# Substitutions in a minibinder against a Flavobacteriales DUF4468 domain-containing protein

Target, a DUF4468 domain-containing protein from Flavobacteriales: MKKAIACILLLHISQIVSTAQVSNFPDLAYSYVKLYLFNIDESNDRPDRQIWDDKGYAPSIKGNGKKLEKNQLILLQGIMKQDLSSLIFGLSKCFIPRHGLIYFNDKDEPIASISICFECEKMSLYPNPYAKIKFDSTFSELTALKQLESIRELILLSNLPVYKDVNSYKTLPKP

Starting minibinder: SILEEIIAELKEELDLAELSHKRHQEALAAAGESSLSKYEREAAEEATRFKRARIARVKKRIELAEELLAELES

Computed backbone of the complex, before any changes:
């Protein structure tokens, strides 16, 4: 009885007290953001883990991307100001992102990226502002699920499919 | 009350977790086994285990919280 109360309260308190960080992602100035599909064709044995990073663009990128509109940028900025640790942390071999966002500066150079896996409900940031932070297993899963639904809505505004089935991705026409 | 708020949040989490599981299962049902690479199959299996475990965990938390609420109100 009292153990159940303490357990529930500790789980709730742990979610509230989790390390809240105001993310400065990206930490460089940018001009626009593009949304892409990648990892959607039958390809090699190994999926790309990030849409873009210090090794360059993922080879599996499909097409030229879709520039985010103003309302999408406002949504994205609102999501990125939150503590995203529950979406980013965790061991996951299920991480096969199908959607990526790339931030570009005013010289059209990529400076940051977000790679999103709806299947495993995780995402990867490059550069990763959470790289040196340790979390325990008591993340706010409700917050993470809501954040992912907001990202889903952002993507649907660009008329791109969100993971419904793997075959739908694999049958999309090449640009 | 705080406990009632916790239960409401847990129920919302359950709804979203079940939706995520349903979308995943529909995707797997639509895929043929030959359409998945080894990595995709292993990823799908891990995702299935993760989503099932989350649902079970949240249901147990709701059960315990509702039992507690019932005791406090009696």
């Amino acid at each position: 009885m009292k153990k159940a109360i303490a357990c529930i309260l500790l789980l709730h308190i742990s979610q509230i007290v989790s390390t809240a960080q105001v993310s400065n992602f990206p930490d460089l100035a940018y001009s626009y953001v593009k949304l892409y599909l990648f990892n959607i064709d039958e390809s090699n044995d190994r999926p790309d883990r990030q849409i873009w990073d210090d090794k360059g663009y993922a080879p599996s990128i499909k097409g030229n991307g879709k520039k985010l509109e103003k309302n999408q940028l406002i949504l994205l900025q609102g999501i990125m100001k939150q503590d995203l640790s529950s979406l980013i942390f965790g061991l996951s071999k299920c991480f096969i992102p199908r959607h990526g966002l790339i931030y570009f500066n005013d010289k059209d150079e990529p400076i940051a990226s977000i790679s999103i896996c709806f299947e495993c409900e995780k995402m990867s940031l490059y550069p990763n502002p959470y790289a040196k932070i340790k979390f325990d297993s008591t993340f706010s899963e409700l917050t993470a699920l809501k954040q992912l639904e907001s990202i889903r809505e952002l993507i649907l505004l660009s008329n791109l499919p969100v993971y419904k089935d793997v075959n739908s991705y694999k049958t999309l026409p090449k640009p | 009350s705080i406990l009632e708020e916790i239960i409401a949040e847990l129920k919302e989490e359950l709804d979203l977790a079940e939706l995520s599981h349903k979308r995943h299962q529909e995707a797997l049902a639509a895929a043929g086994e030959s359409s998945l690479s080894k990595y995709e199959r292993e990823a799908a299996e891990e995702a299935t285990r993760f989503k099932r475990a989350r649902i079970a965990r949240v249901k147990k938390r709701i059960e315990l919280a509702e039992e507690l609420l019932a005791e406090l109100e009696s």

All structures and outcomes described here were predicted by computation, and none was measured experimentally.

## Helix 2 and the target surface around E121

In step 1, the binder substitution R54->V ranked far worse than the starting design. From helix 2, R54 had formed salt bridges with target E121 and E141 and rested against L145. The variant could not be placed on the target with confidence, probably because a short, neutral valine can neither reach nor pair with those carboxylates.

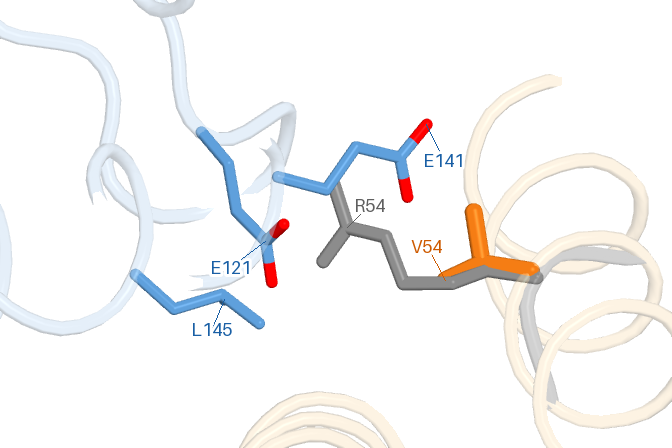
R54->V laid onto the earlier pose near target E121, E141 and L145, with the old side chain gray, the new one orange and target residues blue. These views use one predicted model apiece and draw its polar contacts as dashes; only those that persist from model to model count as bonds in the text.

Step 2, A47->S in helix 2, also ranked far worse. The alanine had only grazed target C94 and E119, yet serine left no reliable pose. Such light contacts explain little, although a hydroxyl may be costly to bury here, and serine favors helices less than alanine does.

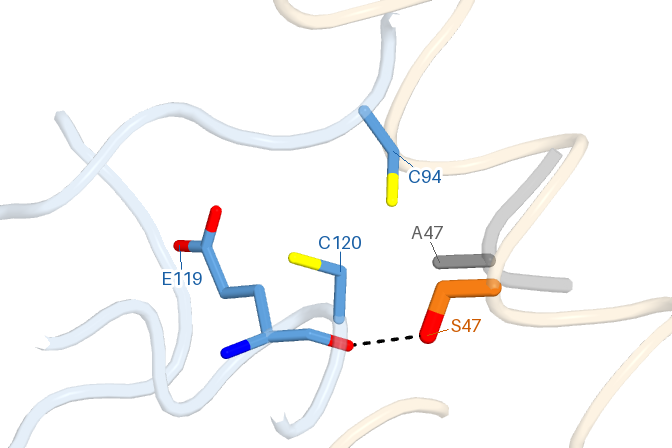
A47->S beside target C94, E119 and C120.

Step 3 combined E9->G with K51->I and ranked far worse, with no dependable placement. In helix 1, binder E9 had leaned on target L142. In helix 2, K51 had hydrogen-bonded to the backbone of target E119 and formed a salt bridge with E121. Glycine can loosen a helix and isoleucine offers no polar group, so either could have been responsible.

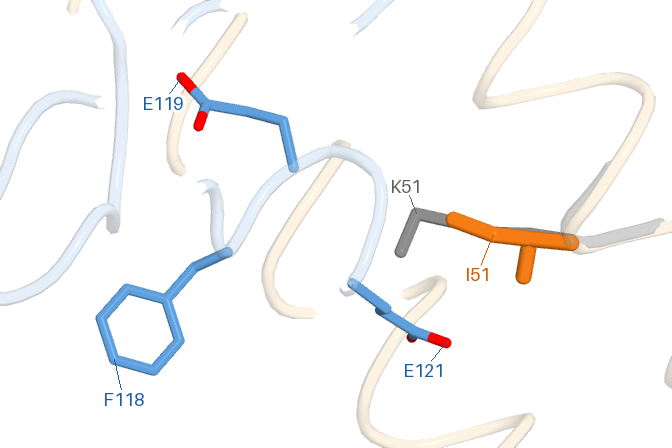
K51->I laid onto the earlier pose near target F118, E119 and E121.

## Helix 1 and the connecting loop

With E12->R in helix 1, step 4 ranked worse. Binder E12 had lain against target L142 and K146, forming a salt bridge with the lysine. The variant's pose was uncertain, but the charge reversal presumably replaced attraction to K146 with repulsion.

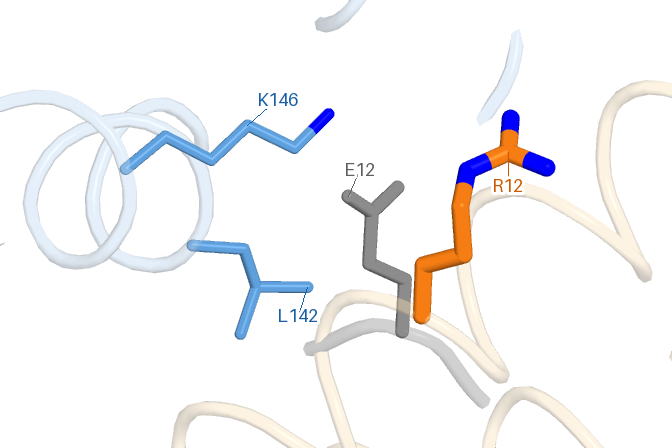
E12->R near target L142 and K146.

Step 5 made the loop substitution L36->M, which ranked better and became the working design. The leucine had touched target V166, whereas methionine found no consistent partner and binder A31 met V166 instead. Binder E9 left target L142, and hydrogen bonds were lost from binder S35 to target N167 and from binder E46 to the K93 backbone. These changes did not account for the improvement.

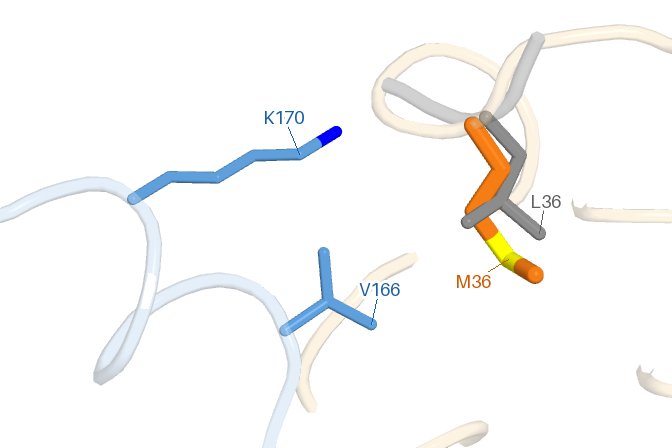
L36->M near target V166 and K170.

E12->S and E26->Y, made together in helix 1 in step 6, ranked worse than the working design. S12 lacked the salt bridge to target K146 and only brushed L142, while position 26 had no stable target contact as either residue. Binder S35 and E40 gained hydrogen bonds to target S43, and A31 left V166. The missing salt bridge was a plausible cause, although the substitutions were not separated.

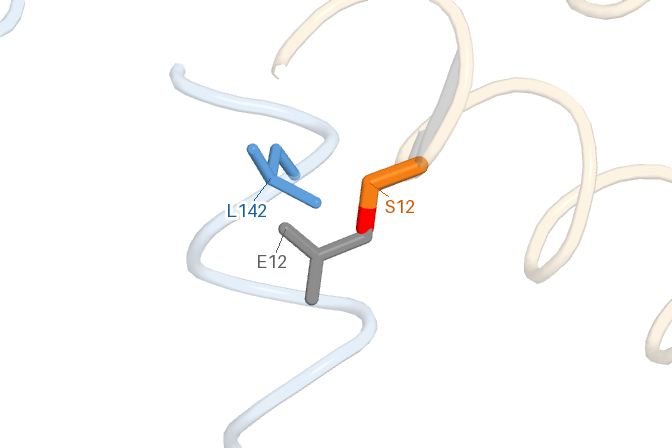
E12->S near target L142, with the old binder laid onto the new pose.

## The target-facing sides of both helices

In step 7, A43->W in helix 2 ranked far worse. Binder A43 had nestled against C94 and I96 in a target loop, and tryptophan yielded no trustworthy pose. A site that accommodates a methyl group so closely probably had no room for an indole ring.

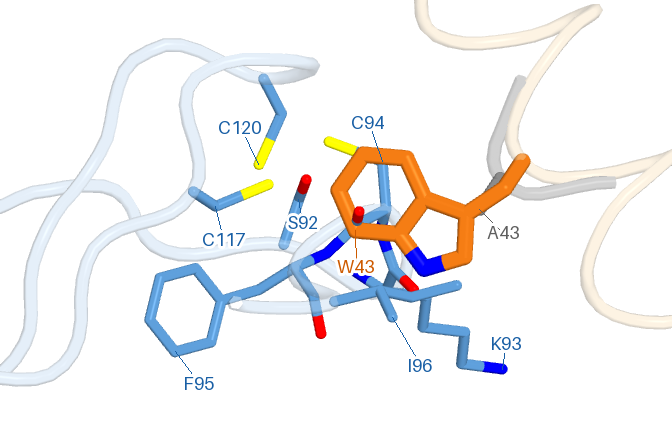
A43->W laid onto the earlier pose among target S92, K93, C94, F95, I96, C117 and C120.

Step 8 introduced A27->L in helix 1 and ranked worse. The alanine had sat against target D165, whereas leucine met Y163 and K164. Binder A31 lost target V166, and the distant R54 lost its salt bridge to target E141, suggesting that the extra bulk displaced the binder from its other partners.

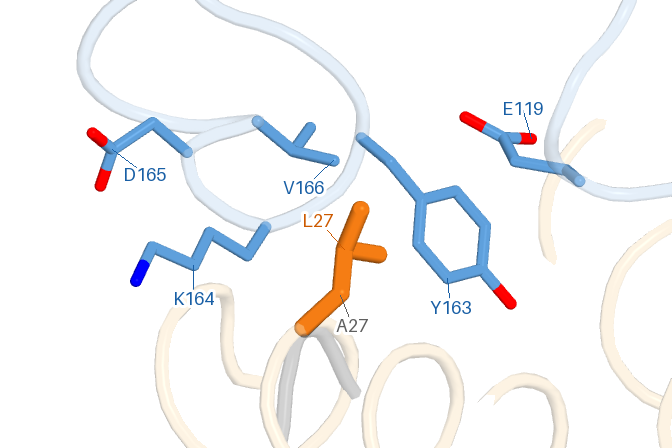
A27->L near target E119 and Y163 to V166, with the old binder laid onto the new pose.

The pair E13->Y and R54->W in step 9 ranked far worse and gave no credible pose. Binder E13, in helix 1, had touched target L142 while lying close to the like-charged E141. Tyrosine removed that charge, but tryptophan could not supply the salt bridges of R54 to target E121 and E141. Their loss would fit step 1, though the effect of tyrosine remained unknown.

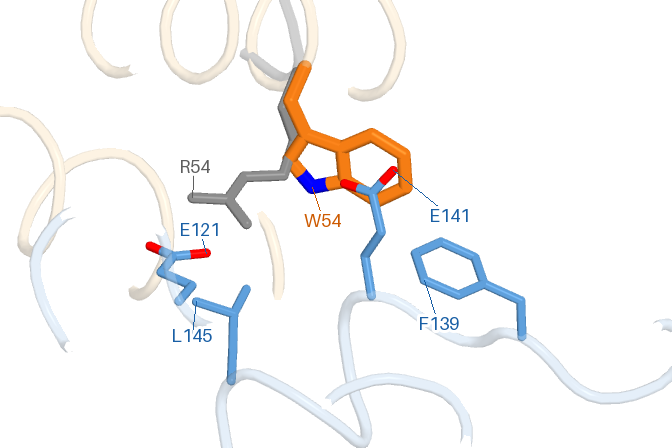
R54->W laid onto the earlier pose near target E121, F139, E141 and L145.

Step 10 repeated R54->V, now in the working design carrying M36, and it again ranked far worse. The arginine had bridged target E121 and E141 and lain along E141 and L145, while the valine variant had no well-defined placement. Hydrophobic contact alone appeared unable to replace the charge and reach of arginine.

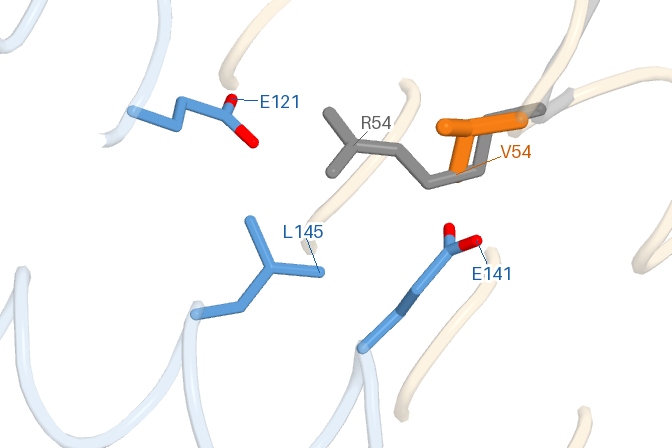
R54->V laid onto the earlier pose beside target E121, E141 and L145.

Repeated in the same background in step 11, E12->R ranked worse. This time a pose was available, in which R12 lacked the salt bridge to target K146 and scarcely reached L142. New contacts from binder E9 to target L142 and from binder F50 to target E121 apparently did not compensate. Every replacement of E12 had removed the charge complementary to K146.

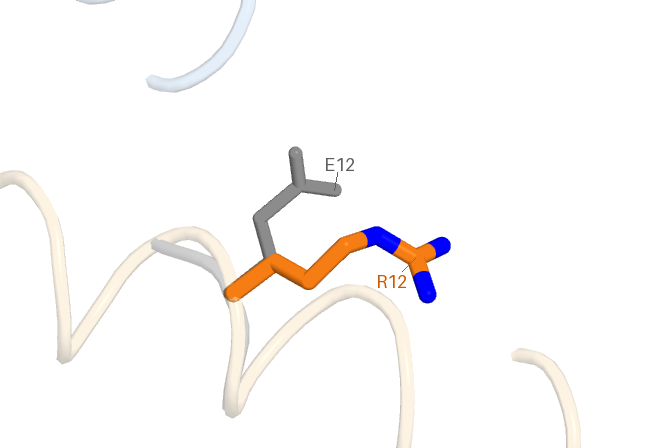
E12->R with the old binder laid onto the new pose and no target residue close enough to be drawn.

In step 12, F50->R in helix 2 ranked better and joined M36 in the working design. The phenylalanine had only skimmed target C120 and E121, and the arginine lay near the like-charged K122, which offered no obvious advantage. Elsewhere, binder S20 gained a hydrogen bond to target Y163, and binder E40 and K51 settled against target S43 and E119, respectively, while A31 left V166. Any benefit may have come indirectly, through a better fit of these other residues.

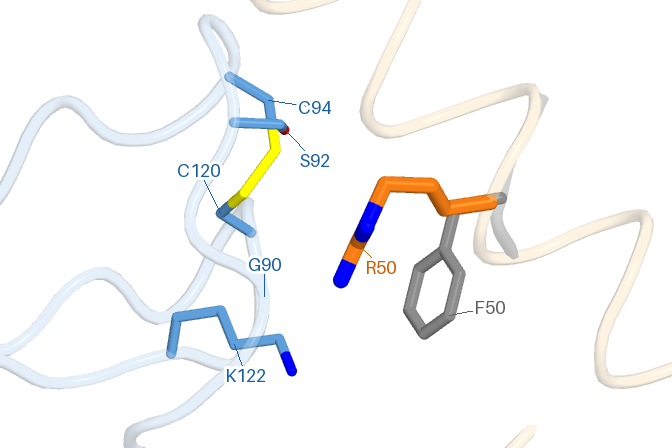
F50->R near target G90, S92, C94, C120 and K122, with the old binder laid onto the new pose.

Step 13, E13->D in helix 1, ranked far worse despite conserving the charge. Glutamate had rested on target L142, which the shorter aspartate hardly reached. The pose shifted, breaking the salt bridge from binder E12 to target K146 and separating binder S20 and R23 from target Y163. The extra methylene of glutamate, and perhaps its greater helix propensity, seemed to keep helix 1 seated.

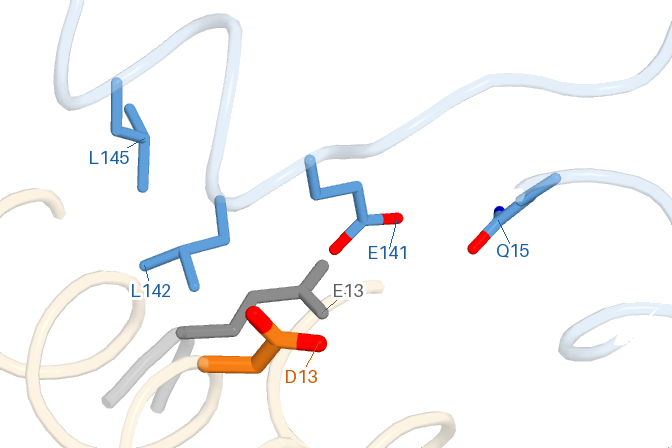
E13->D near target Q15, E141, L142 and L145.

K51->L in helix 2 ranked far worse in step 14. The lysine had lain against target E119, hydrogen-bonded to its backbone and paired with E121. Leucine instead touched target E153, with the binder in a different pose. Together with the isoleucine variant of step 3, this suggested that the lysine's amino group helped fix the binder's position.

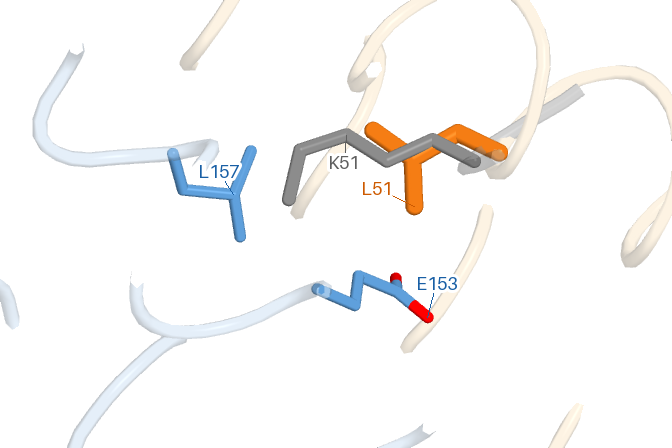
K51->L near target E153 and L157, with the old binder laid onto the new pose.

## The loop and its flanking helices

Step 15 paired S35->P in the loop with E40->W early in helix 2, and the result ranked better, so both entered the working design. Position 35 stayed peripheral, trading faint contacts with target S43 and N167 for faint ones with E42 and S43. Binder E40 had touched and hydrogen-bonded to target S43, whereas W40 spread across target N39, E42, P47, I96 and R98 and hydrogen-bonded to the D41 backbone.

Nearby, binder M36 met target E42, and binder S37 formed a main-chain hydrogen bond with E42 and touched D45. The links from binder S20 to target Y163 and from binder Y39 to target I96 were lost. The broad, partly polar indole plausibly suited this mixed surface, and proline may have stiffened the loop, but neither was tested alone.

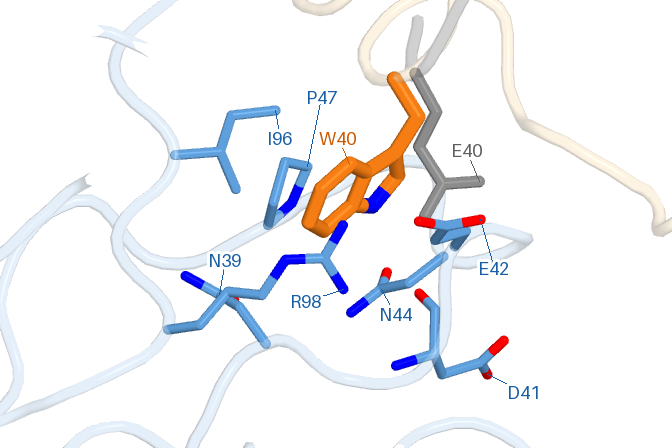
E40->W among target N39, D41, E42, N44, P47, I96 and R98.

In step 16, A17->G in helix 1 ranked far worse. The alanine had made only marginal contact with target L145, yet the glycine variant could not be positioned reliably. So small a contact hardly explained this, and glycine may instead have destabilized the helix.

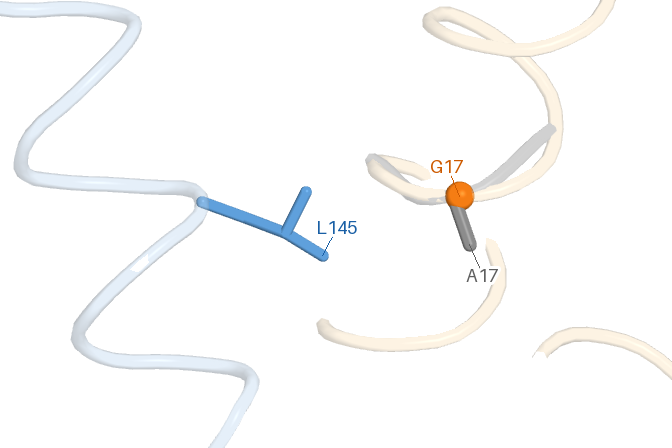
A17->G laid onto the earlier pose near target L145.

## The interface as a whole

The best design was that of step 15, carrying S35->P, L36->M, E40->W and F50->R. It ranked far better than the starting design, and its interface was predicted with confidence.

Its sequence: SILEEIIAELKEELDLAELSHKRHQEALAAAGESPMSKYWREAAEEATRRKRARIARVKKRIELAEELLAELES

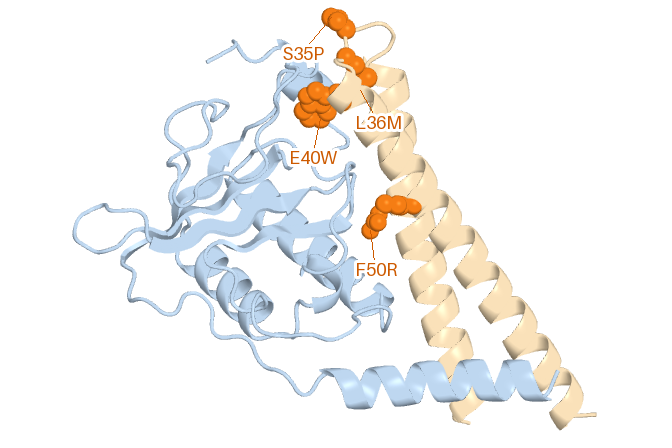
The whole final complex, with the target pale blue, the binder pale orange and side chains that differ from the start shown as orange spheres.

The predictions favored long, positively charged side chains facing the target's acidic patch. Binder K51 engaged E121 and the backbone of F118 and E119, while R54 bridged E121 and E141. Binder R57 also paired with E141, although it was never varied. On helix 1, the predictions favored glutamate at position 12, opposite target K146, and glutamate over aspartate at position 13, against L142.

Alanine was preferred to the alternatives tried at binder positions 17, 27, 43 and 47. By contrast, the target surface between N39, P47, I96 and R98 accommodated a tryptophan from position 40, favored together with proline at 35. Methionine at 36 and arginine at 50 were also favored, for less clear reasons.

The predictions argued against hydrophobic replacements of K51 or R54, loss of the negative charge at 12, shortening of E13, added bulk at 27 or 43, serine at 47 and glycine at 17.